The target is an alpha/beta fold hydrolase from Alphaproteobacteria.

Target sequence: MITGDVQGPRDAPAIVFVHGLRQSRLIWSRQLADPALASFRLIRFDLRGHGDSDRPNDPAAYSDLTKWGDDLRAVLDGTRTERAIVVGWSLGGLVVGGYLHRHGSDRLAGLVLADAVTKLSPGLLTPLSANFARATASPDLAERVAATSDFLLACFEQPPSGADLQQMMVVNGMTPEAVAQGLSTPTPSDFDGDFTAFEQPLLLVHGAKDRLVRQAMSERMKGLKPSAQVSIFPDAGHSPFWEDAPRFNRELAVFAGKAFRR

Starting minibinder sequence: MRDVEYERLDERDREIVRQVVDVLRRLGLIRDGAQVFLVESDEDDDERFVFGILDPDGTARFVLFTQDEIDRLLRRAR

Folding the sequences together gives this model.
């Protein structure tokens, strides 16, 4: 069971948002609320293991990354979306990779990768990321709870406050540990061939202060896709779409507008 | 709440939709006054059933199921 929502004009060009690990479609609230994006059909969904989608407590449900790619295909089909800009944040980069691997690129008008994981490699992630991958799957309850909380805080240079932080923390806690356990044995672990074959417009967004995914991840992708546009957010951490939403949303609107005219 | 409209369904599929809607309502996933409808495409392999939900506040939601997921949902919720 995959759950999502749709906002905006029925016949408008579509943007599909793919959230990261331990969040939900609610993370995109600043995109859905911004007039700069109001002319697009905005589609967001909860990944399997997250939010209101099915959350099987089985690590085997999360080790085959192409299954999340199949879920994205089903969102496109179920919303009758012939072509979309896809925005993948963090883990959402691997979801897009799994999609491209199984389904190709014909349904994508363009791709935005925001602090996205595109290869599971120690040199492209931080030691802090590796510690969270281990500690959020710990059999010790106190270690697991603390690491789960600290992982969310590490997604931002300056964490949200008040109701936003409370909502994000609740959603973070709803994600079963089976997700992190399945991601410890991922297959495939990279999608270089699939990204190399992707010829539609590509925008690489990265927070310069990202403590989880090194900027080298986006630089490596730029090396694979020299035509990709790069946008570095000097004061953002792992979540530029939240931390500097006005800039991110303006850049997304311009990128999407150009991509759909092609 | 209004009845689900079955624009292109045969009798078997109408019964499945009714049962799924009843389960989603019992689980609290469909609120009072929400409109529920089926959106289906038979163009792709592994087609999923799409349940569109229009909440009273105007929010448009969707829920996607495979046939196997529907079968499990209907067994577990009875």
């Amino acid at each position: 069971m995959i759950t999502g929502d749709v906002q905006g004009p029925r016949d408008a060009p579509a943007i599909v948002f793919v959230h990261g690990l331990r969040q939900s479609r609610l993370i995109w609230s600043r995109q859905l609320a911004d007039p700069a994006l109001a002319s697009f059909r905005l589609i967001r969904f909860d990944l399997r293991g997250h939010g209101d989608s099915d959350r099987p407590n089985d690590p085997a449900a999360y080790s085959d990354l192409t299954k999340w790619g199949d879920d994205l295909r089903a969102v496109l089909d179920g919303t009758r979306t012939e072509r979309a800009i896809v925005v993948g944040w963090s883990l959402g980069g691997l979801v897009v990779g799994g999609y491209l691997h199984r389904h190709g690129s014909d349904r994508l008008a363009g791709l935005v990768l925001a602090d996205a994981v595109t290869k599971l490699s120690p040199g492209l992630l931080t030691p802090l990321s590796a510690n969270f991958a281990r500690a959020t799957a710990s059999p010790d309850l106190a270690e697991r709870v603390a690491a789960t909380s600290d992982f969310l805080l590490a997604c931002f240079e300056q964490p949200p406050s008040g109701a936003d932080l409370q909502q994000m923390m609740v959603v973070n806690g709803m994600t079963p540990e089976a997700v992190a356990q399945g991601l410890s044995t991922p297959t495939p672990s990279d999608f270089d061939g699939d990204f190399t074959a992707f010829e539609q417009p590509l925008l690489l967004v990265h927070g310069a202060k990202d403590r989880l995914v090194r900027q080298a991840m986006s630089e490596r992708m730029k090396g694979l896709k020299p035509s990709a546009q790069v946008s570095i957010f000097p004061d953002a951490g792992h979540s530029p779409f939240w931390e500097d939403a006005p800039r991110f949303n303006r850049e997304l609107a311009v990128f999407a507008g150009k991509a759909f005219r092609r | 709440m209004r009845d689900v409209e079955y624009e292109r369904l045969d009798e078997r599929d109408r019964e499945i939709v009714r049962q799924v809607v009843d389960v989603l309502r019992r689980l609290g996933l469909i609120r009072d006054g929400a409109q529920v409808f089926l959106v289906e495409s038979d163009e792709d392999d592994d087609e999923r059933f799409v349940f569109g939900i229009l909440d009273p506040d105007g929010t448009a939601r969707f829920v996607l199921f495979t046939q196997d997921e529907i079968d499990r949902l209907l067994r577990r919720a009875r």

All structures and binding effects described here were computed, and none was measured.

In the first trial, F62T made predicted binding weaker. The edit replaced a large aromatic side chain in the binder's third strand with a small polar one. Neither version could be placed reliably on the target, so no contacts explained the difference. The starting design remained the baseline.

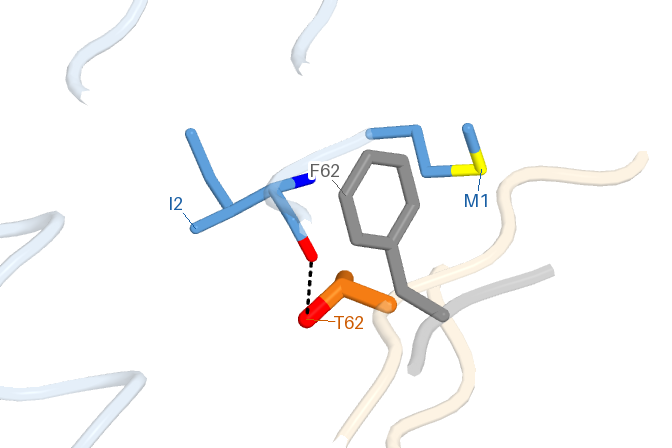
F62T near target M1 and I2, with the old binder laid onto the new pose, the old side chain gray, the new one orange and target residues blue. Only one of the repeated predictions is pictured each time, with dashes for its possible hydrogen bonds; the discussion ignores those that don't recur across predictions.

Introducing L64I into the same strand increased the binder's predicted affinity. A credible complex now emerged, in which I64 formed a backbone hydrogen bond with target I2 and rested against target A74 and V75 on a helix. Isoleucine branches closer to the backbone than leucine and favors an extended chain, which may have helped it both pair with the target's strand and fit the helix. L64I entered the baseline.

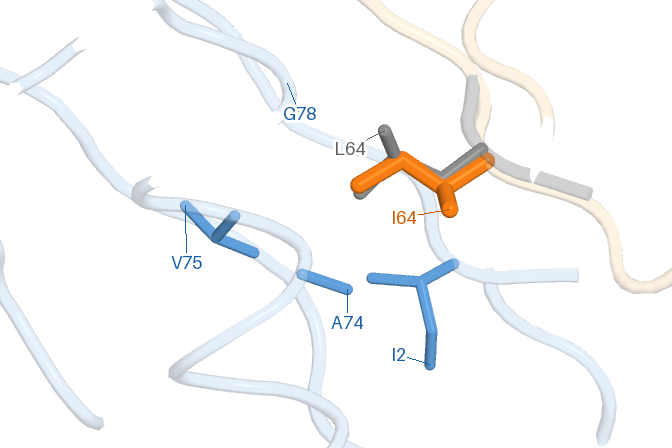
L64I with target I2, A74, V75 and G78.

Next to the baseline, the variant with D42A and A60N was predicted to bind better. In a binder loop, D42 had made no lasting contact, and A42 only grazed target R80. In the third strand, N60 kept the alanine's backbone hydrogen bond with target V6. Elsewhere, binder E40 gained a backbone hydrogen bond to target R80, and binder E69 settled against target M1. The benefit may have come from these indirect adjustments, but neither edit could be credited alone. Both were kept.

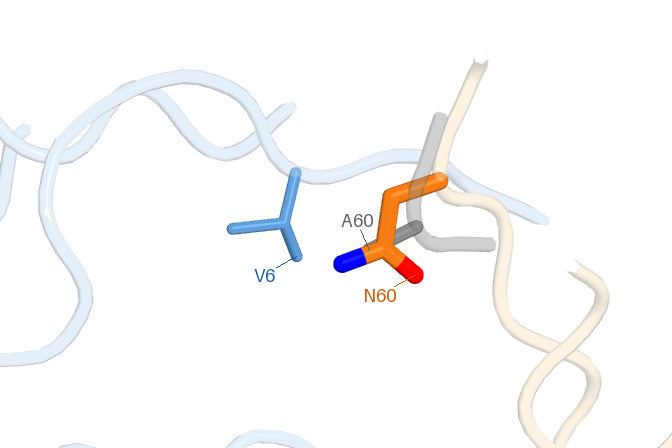
A60N beside target V6.

For F62M with E69I, computed binding was far lower. The variant lost its defined position on the target. Binder F62 had paired its backbone with target G4 and nestled among target G4, D5, V6, I43, V75 and T79, a site that flexible methionine might fill less well than a flat ring. E69, in the binder's second helix, had hydrogen-bonded to the backbone of target M1, which an isoleucine side chain cannot do. Either loss could have mattered, and both edits were dropped.

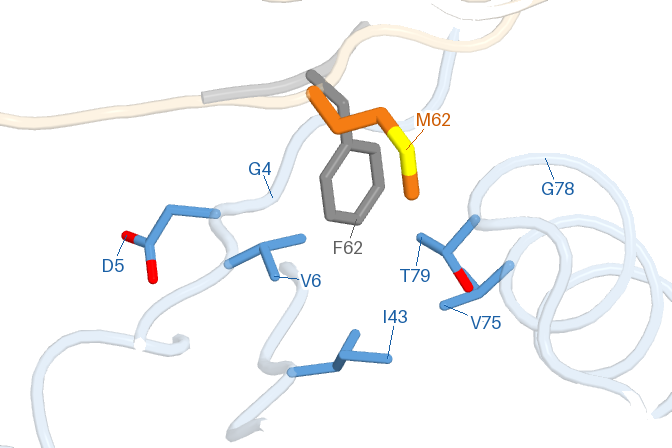
F62M laid onto the earlier design's pose, among target G4, D5, V6, I43, V75 and T79.

Per the model, L29R with V50T probably boosted affinity. Binder loop residue L29 had lain against target M1 and D52, whereas R29 hydrogen-bonded to the D52 backbone, plausibly a good match for this acidic loop. In the second strand, T50 touched target G78 as the similarly shaped valine had. Binder V39 also gained contact with target R80, while binder R61 and E69 lost their packing against target D5 and M1, respectively. The pair joined the baseline, with their separate contributions unknown.

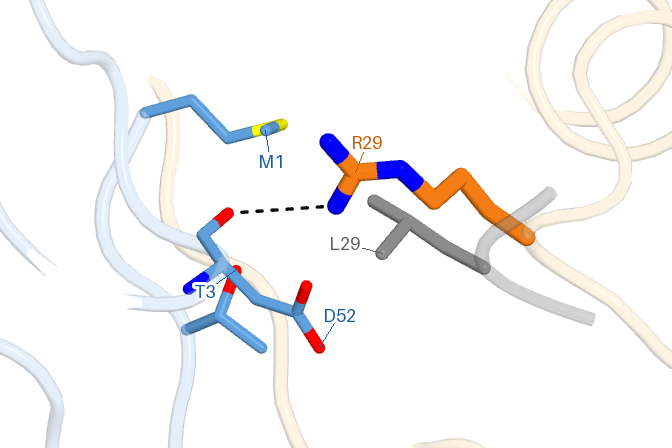
L29R near target M1, T3 and D52.

With E43P in place, the binder was expected to bind about as before. Neither glutamate nor proline at this loop position made a persistent contact with the target. The loop apparently tolerated both the lost charge and the stiffer backbone, and the baseline was unchanged.

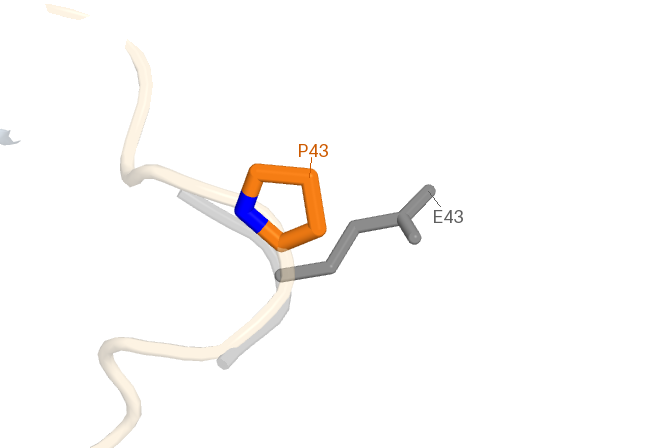
E43P, with no target residue close enough to be drawn.

Combining V39G and F62V made predicted binding much weaker, and no reliable complex remained. Glycine removed the binder loop side chain that had leaned on target R80. Valine, although hydrophobic and well suited to a strand, was probably too short to span the site that F62 had filled between the target's strands and helix. The two effects could not be separated, and neither edit was retained.

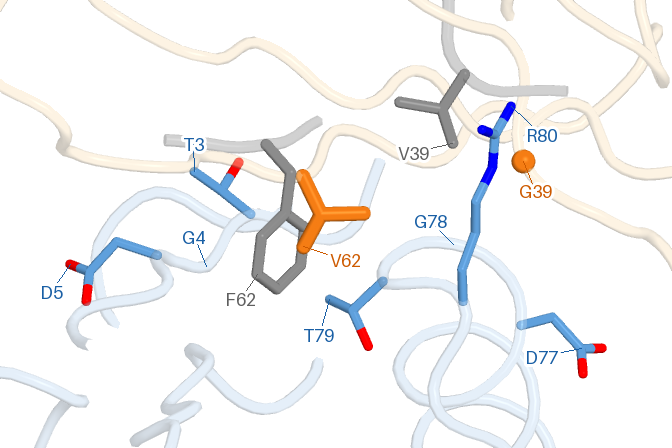
F62V and V39G with target T3, G4, D5 and D77 through R80.

Introducing V4A and A42E into the binder's loops left its predicted affinity essentially unchanged. Position 4 made no sustained contact with either side chain. A42 had brushed target D77, while E42 formed a salt bridge with target R80. Exposed salt bridges often yield little because both charges give up favorable interactions with water, which may have applied here. The baseline stood.

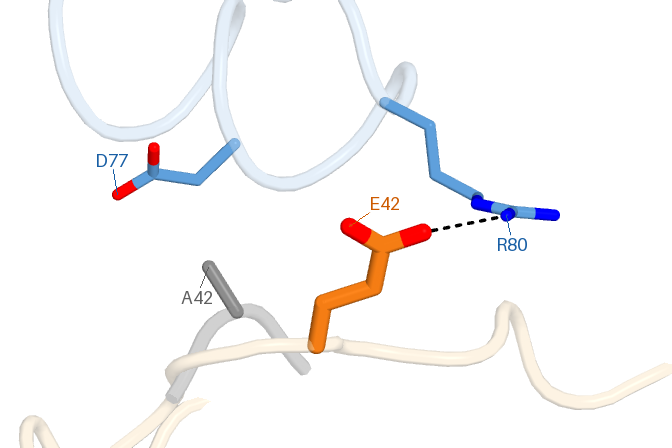
A42E near target D77 and R80.

Compared with the baseline, the variant carrying R29Q and V63I bound about equally well in the prediction. Glutamine in the binder loop lost the arginine's hydrogen bond to the backbone of target D52, while I63 in the third strand lay against target M1 just as valine had. Unless the edits offset each other, that hydrogen bond contributed little. Neither was carried forward.

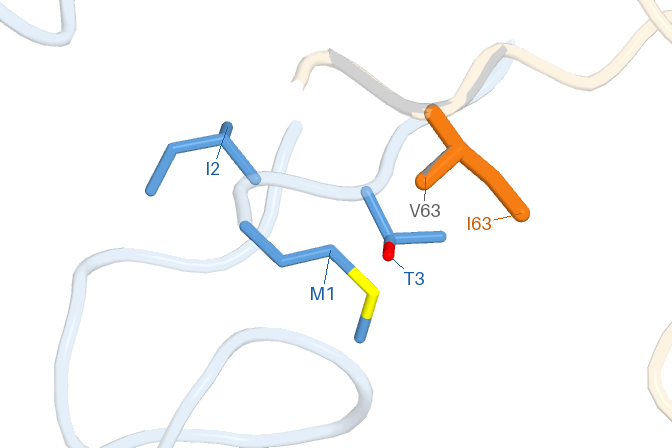
V63I beside target M1, I2 and T3.

For R29M with E40Q, modelled binding was roughly steady. In the binder's loops, M29 exchanged the hydrogen bond to target D52 for contact with target M1, and Q40 lost the backbone hydrogen bond to target R80. Nonpolar contact may have made up for the losses, or these peripheral bonds may have been worth little. The baseline kept R29 and E40.

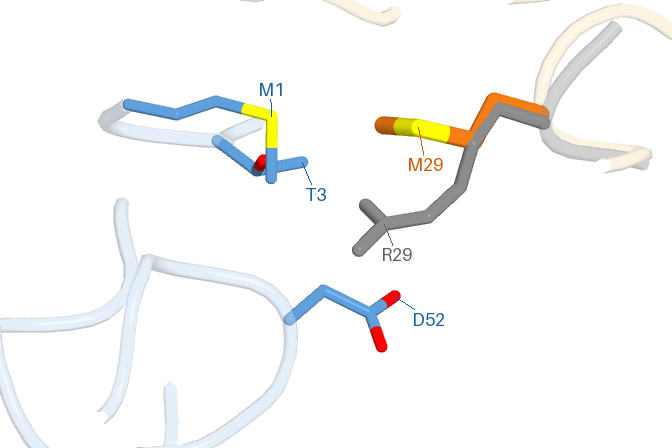
R29M near target M1, T3 and D52.

According to the model, D3L, V4L, E43P and R48I together probably raised affinity. Binder positions 3 and 4, near the start of the chain, still had no lasting target contact, and loop residue P43 now just reached target R80. In the second strand, R48 had touched target A74, whereas I48 lay against both A74 and D77. Elsewhere, binder M1 gained contact with target T79, and binder R29 pressed against target D52, though close to the like charge of target R55. Binder V39 drew away from target R80.

A strand-favoring hydrophobic residue lying along the target helix made R48I a plausible contributor, especially as E43P alone had been neutral, but it was not tested by itself. All four edits passed into the baseline.

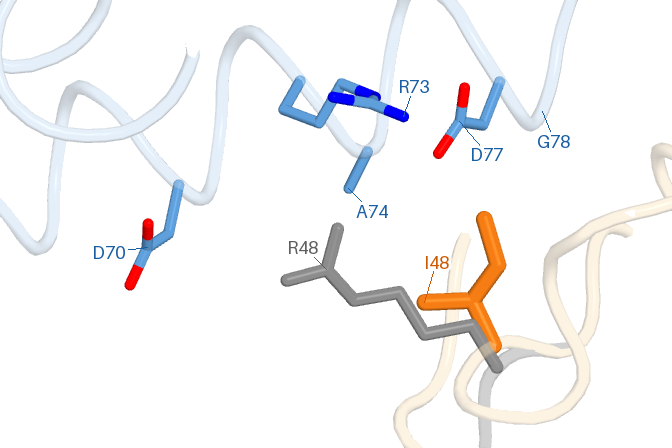
R48I beside target D70, R73, A74, D77 and G78.

Once M1G, D45E, F62Y and F65R were introduced, the binder was predicted to bind far more loosely. It could no longer be positioned with confidence. Glycine removed the binder's N-terminal side chain that had touched target T79, and loop residue E45 preserved a negative charge that had sat near target D77. In the third strand, tyrosine added a hydroxyl to a ring in largely nonpolar surroundings, and arginine replaced the ring that had contacted target M1. Several edits could therefore have done harm, and all were discarded.

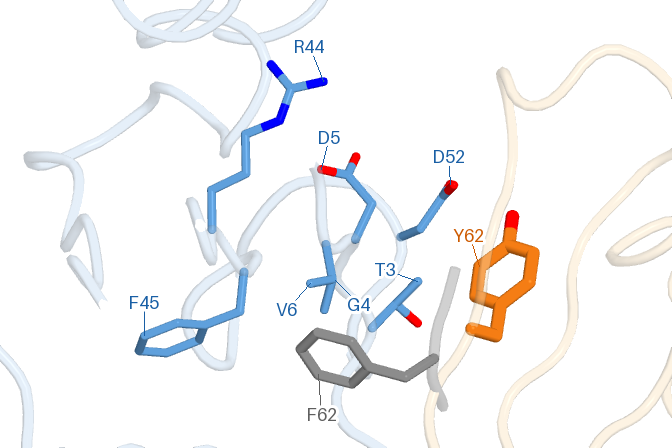
F62Y laid onto the earlier design's pose, near target T3 through V6, R44, F45 and D52.

The pair V39A and V63I made computed binding weaker. Binder loop residue V39 had lightly touched target G78, and alanine lost that contact, while I63 in the third strand kept its contact with target M1. Farther away, binder M1 left target T79, and binder R29 lost its packing and a salt bridge with target D52. Since V63I had been tolerated alongside R29Q, V39A was the likelier cause, perhaps through a shift in how the binder sat. Neither edit was kept.

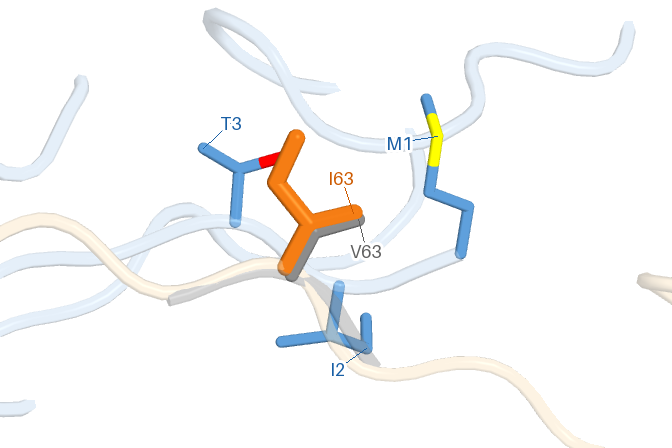
V63I with target M1, I2 and T3.

Introducing L27I, S41Q, N60Y and E69L decreased the binder's predicted affinity. Position 27, in its first helix, skimmed target M1 before and after. In the loop, Q41 lost the serine's backbone hydrogen bond to target R80, and in the third strand Y60 added side-chain contact with target V6 while preserving the backbone pairing. In the second helix, L69 removed a charge near target D54 but gave up the hydrogen bond to target M1. The lost bonds may have outweighed the gains, and the baseline was retained.

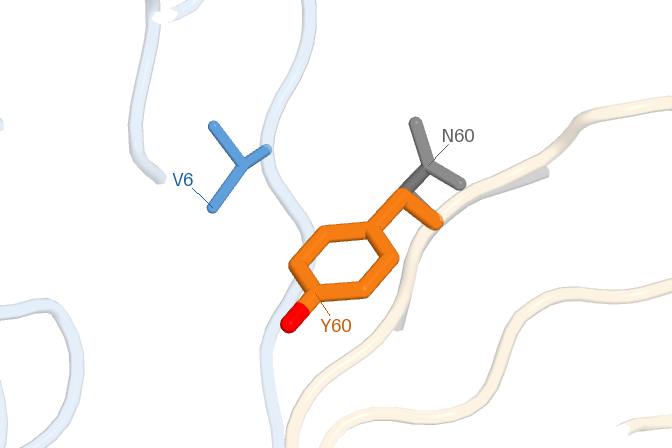
N60Y beside target V6.

Next to the baseline, the R61L variant was predicted to bind worse. Both side chains at this third-strand position made only glancing contact with target G4, D5 and R25, so the contacts did not explain the decline. Arginine may have offered a longer-range attraction to D5 or suited an exposed position better. R61 stayed.

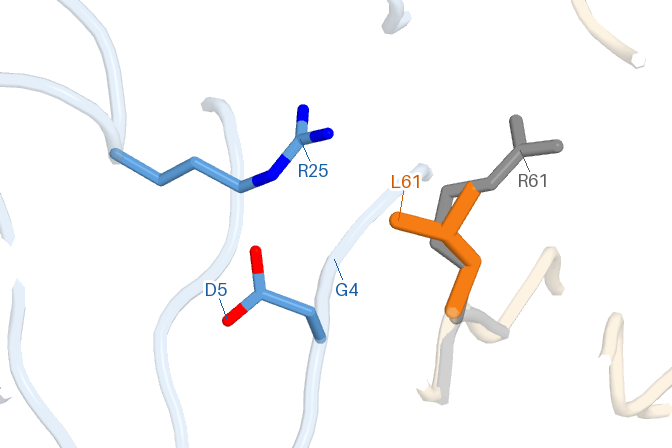
R61L near target G4, D5 and R25.

For F62S, predicted binding was far lower. No dependable complex formed. This single edit isolated the third-strand phenylalanine, whose backbone had paired with target G4 and whose ring had sat among residues including target V6, I43 and V75. Serine could in principle still pair through its backbone, so the loss suggested that the ring's hydrophobic bulk held the interface together. The baseline kept F62.

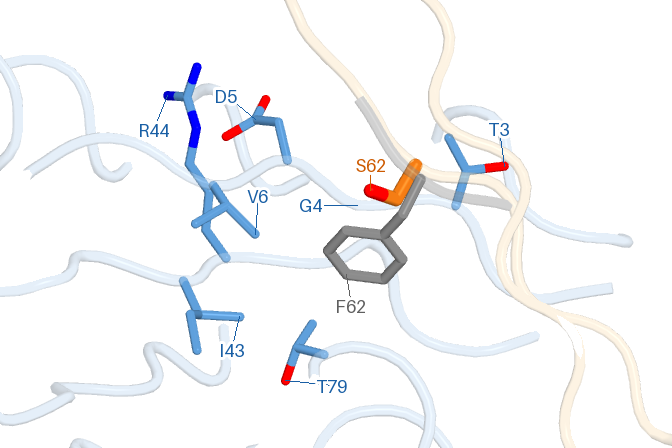
F62S with target T3 through V6, I43, R44 and T79.

Per the model, F62L with I64V probably lowered affinity sharply. Again the binder had no well-defined placement. Both third-strand residues stayed hydrophobic, but leucine lacked the ring that had reached target V6, I43 and V75, and valine shortened the side chain that had met target A74 and V75. Size and shape thus appeared to matter as well as hydrophobicity, although neither edit could be blamed alone. Both were dropped.

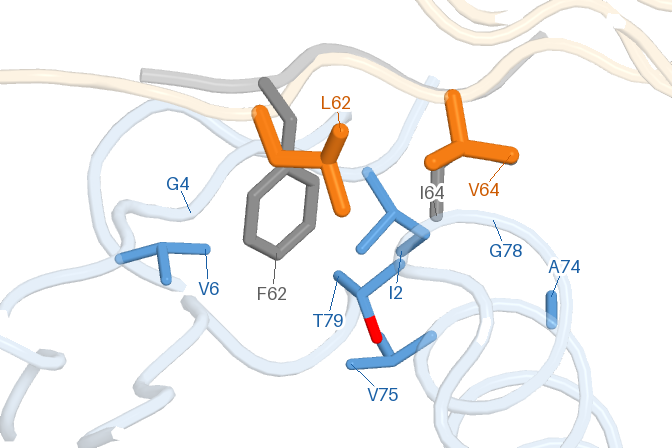
F62L and I64V laid onto the earlier design's pose, with target I2, G4, V6, A74, V75, G78 and T79.

The best design overall carried D3L, V4L, L29R, D42A, E43P, R48I, V50T, A60N and L64I. It was predicted to bind far better than the starting design, with a confidently modelled interface.

Final sequence: MRLLEYERLDERDREIVRQVVDVLRRLGRIRDGAQVFLVESAPDDDEIFTFGILDPDGTNRFVIFTQDEIDRLLRRAR

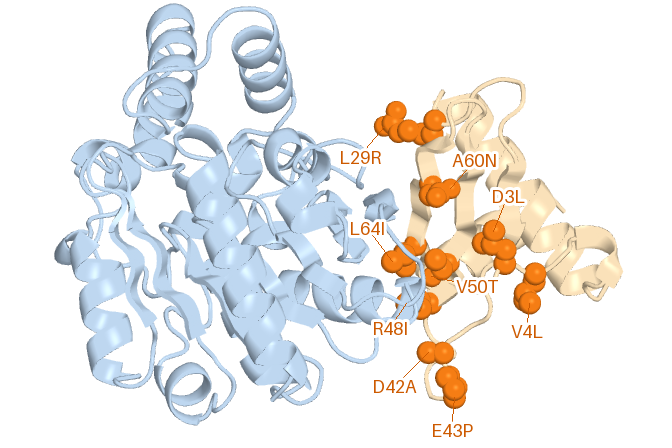
The final complex, with the target pale blue, the binder pale orange and side chains that differ from the start shown as orange spheres.

For this target, the predictions favored a binder strand paired with the target's N-terminal strand, with binder positions 60, 62 and 64 hydrogen-bonding through their backbones to target V6, G4 and I2. Position 62 called for phenylalanine, reaching toward target V6, I43, V75 and T79, and position 64 for isoleucine against target A74 and V75. Position 60 paired whether it held alanine, asparagine or tyrosine. Beside this core, the best design placed compact, branched I48 and T50 along the target helix, and hydrophobic V63 and F65 against target M1.

At the edges, the predictions favored keeping binder R61 and, less certainly, V39 and the hydrogen-bonding S41 and E69. Binder positions 29, 40 and 42 appeared more permissive, and an added salt bridge to target R80 brought no evident gain. The clearest thing to avoid was replacing F62: every variant that did so, whether with a polar, aliphatic or other aromatic residue, alone or with further edits, was predicted to bind less well.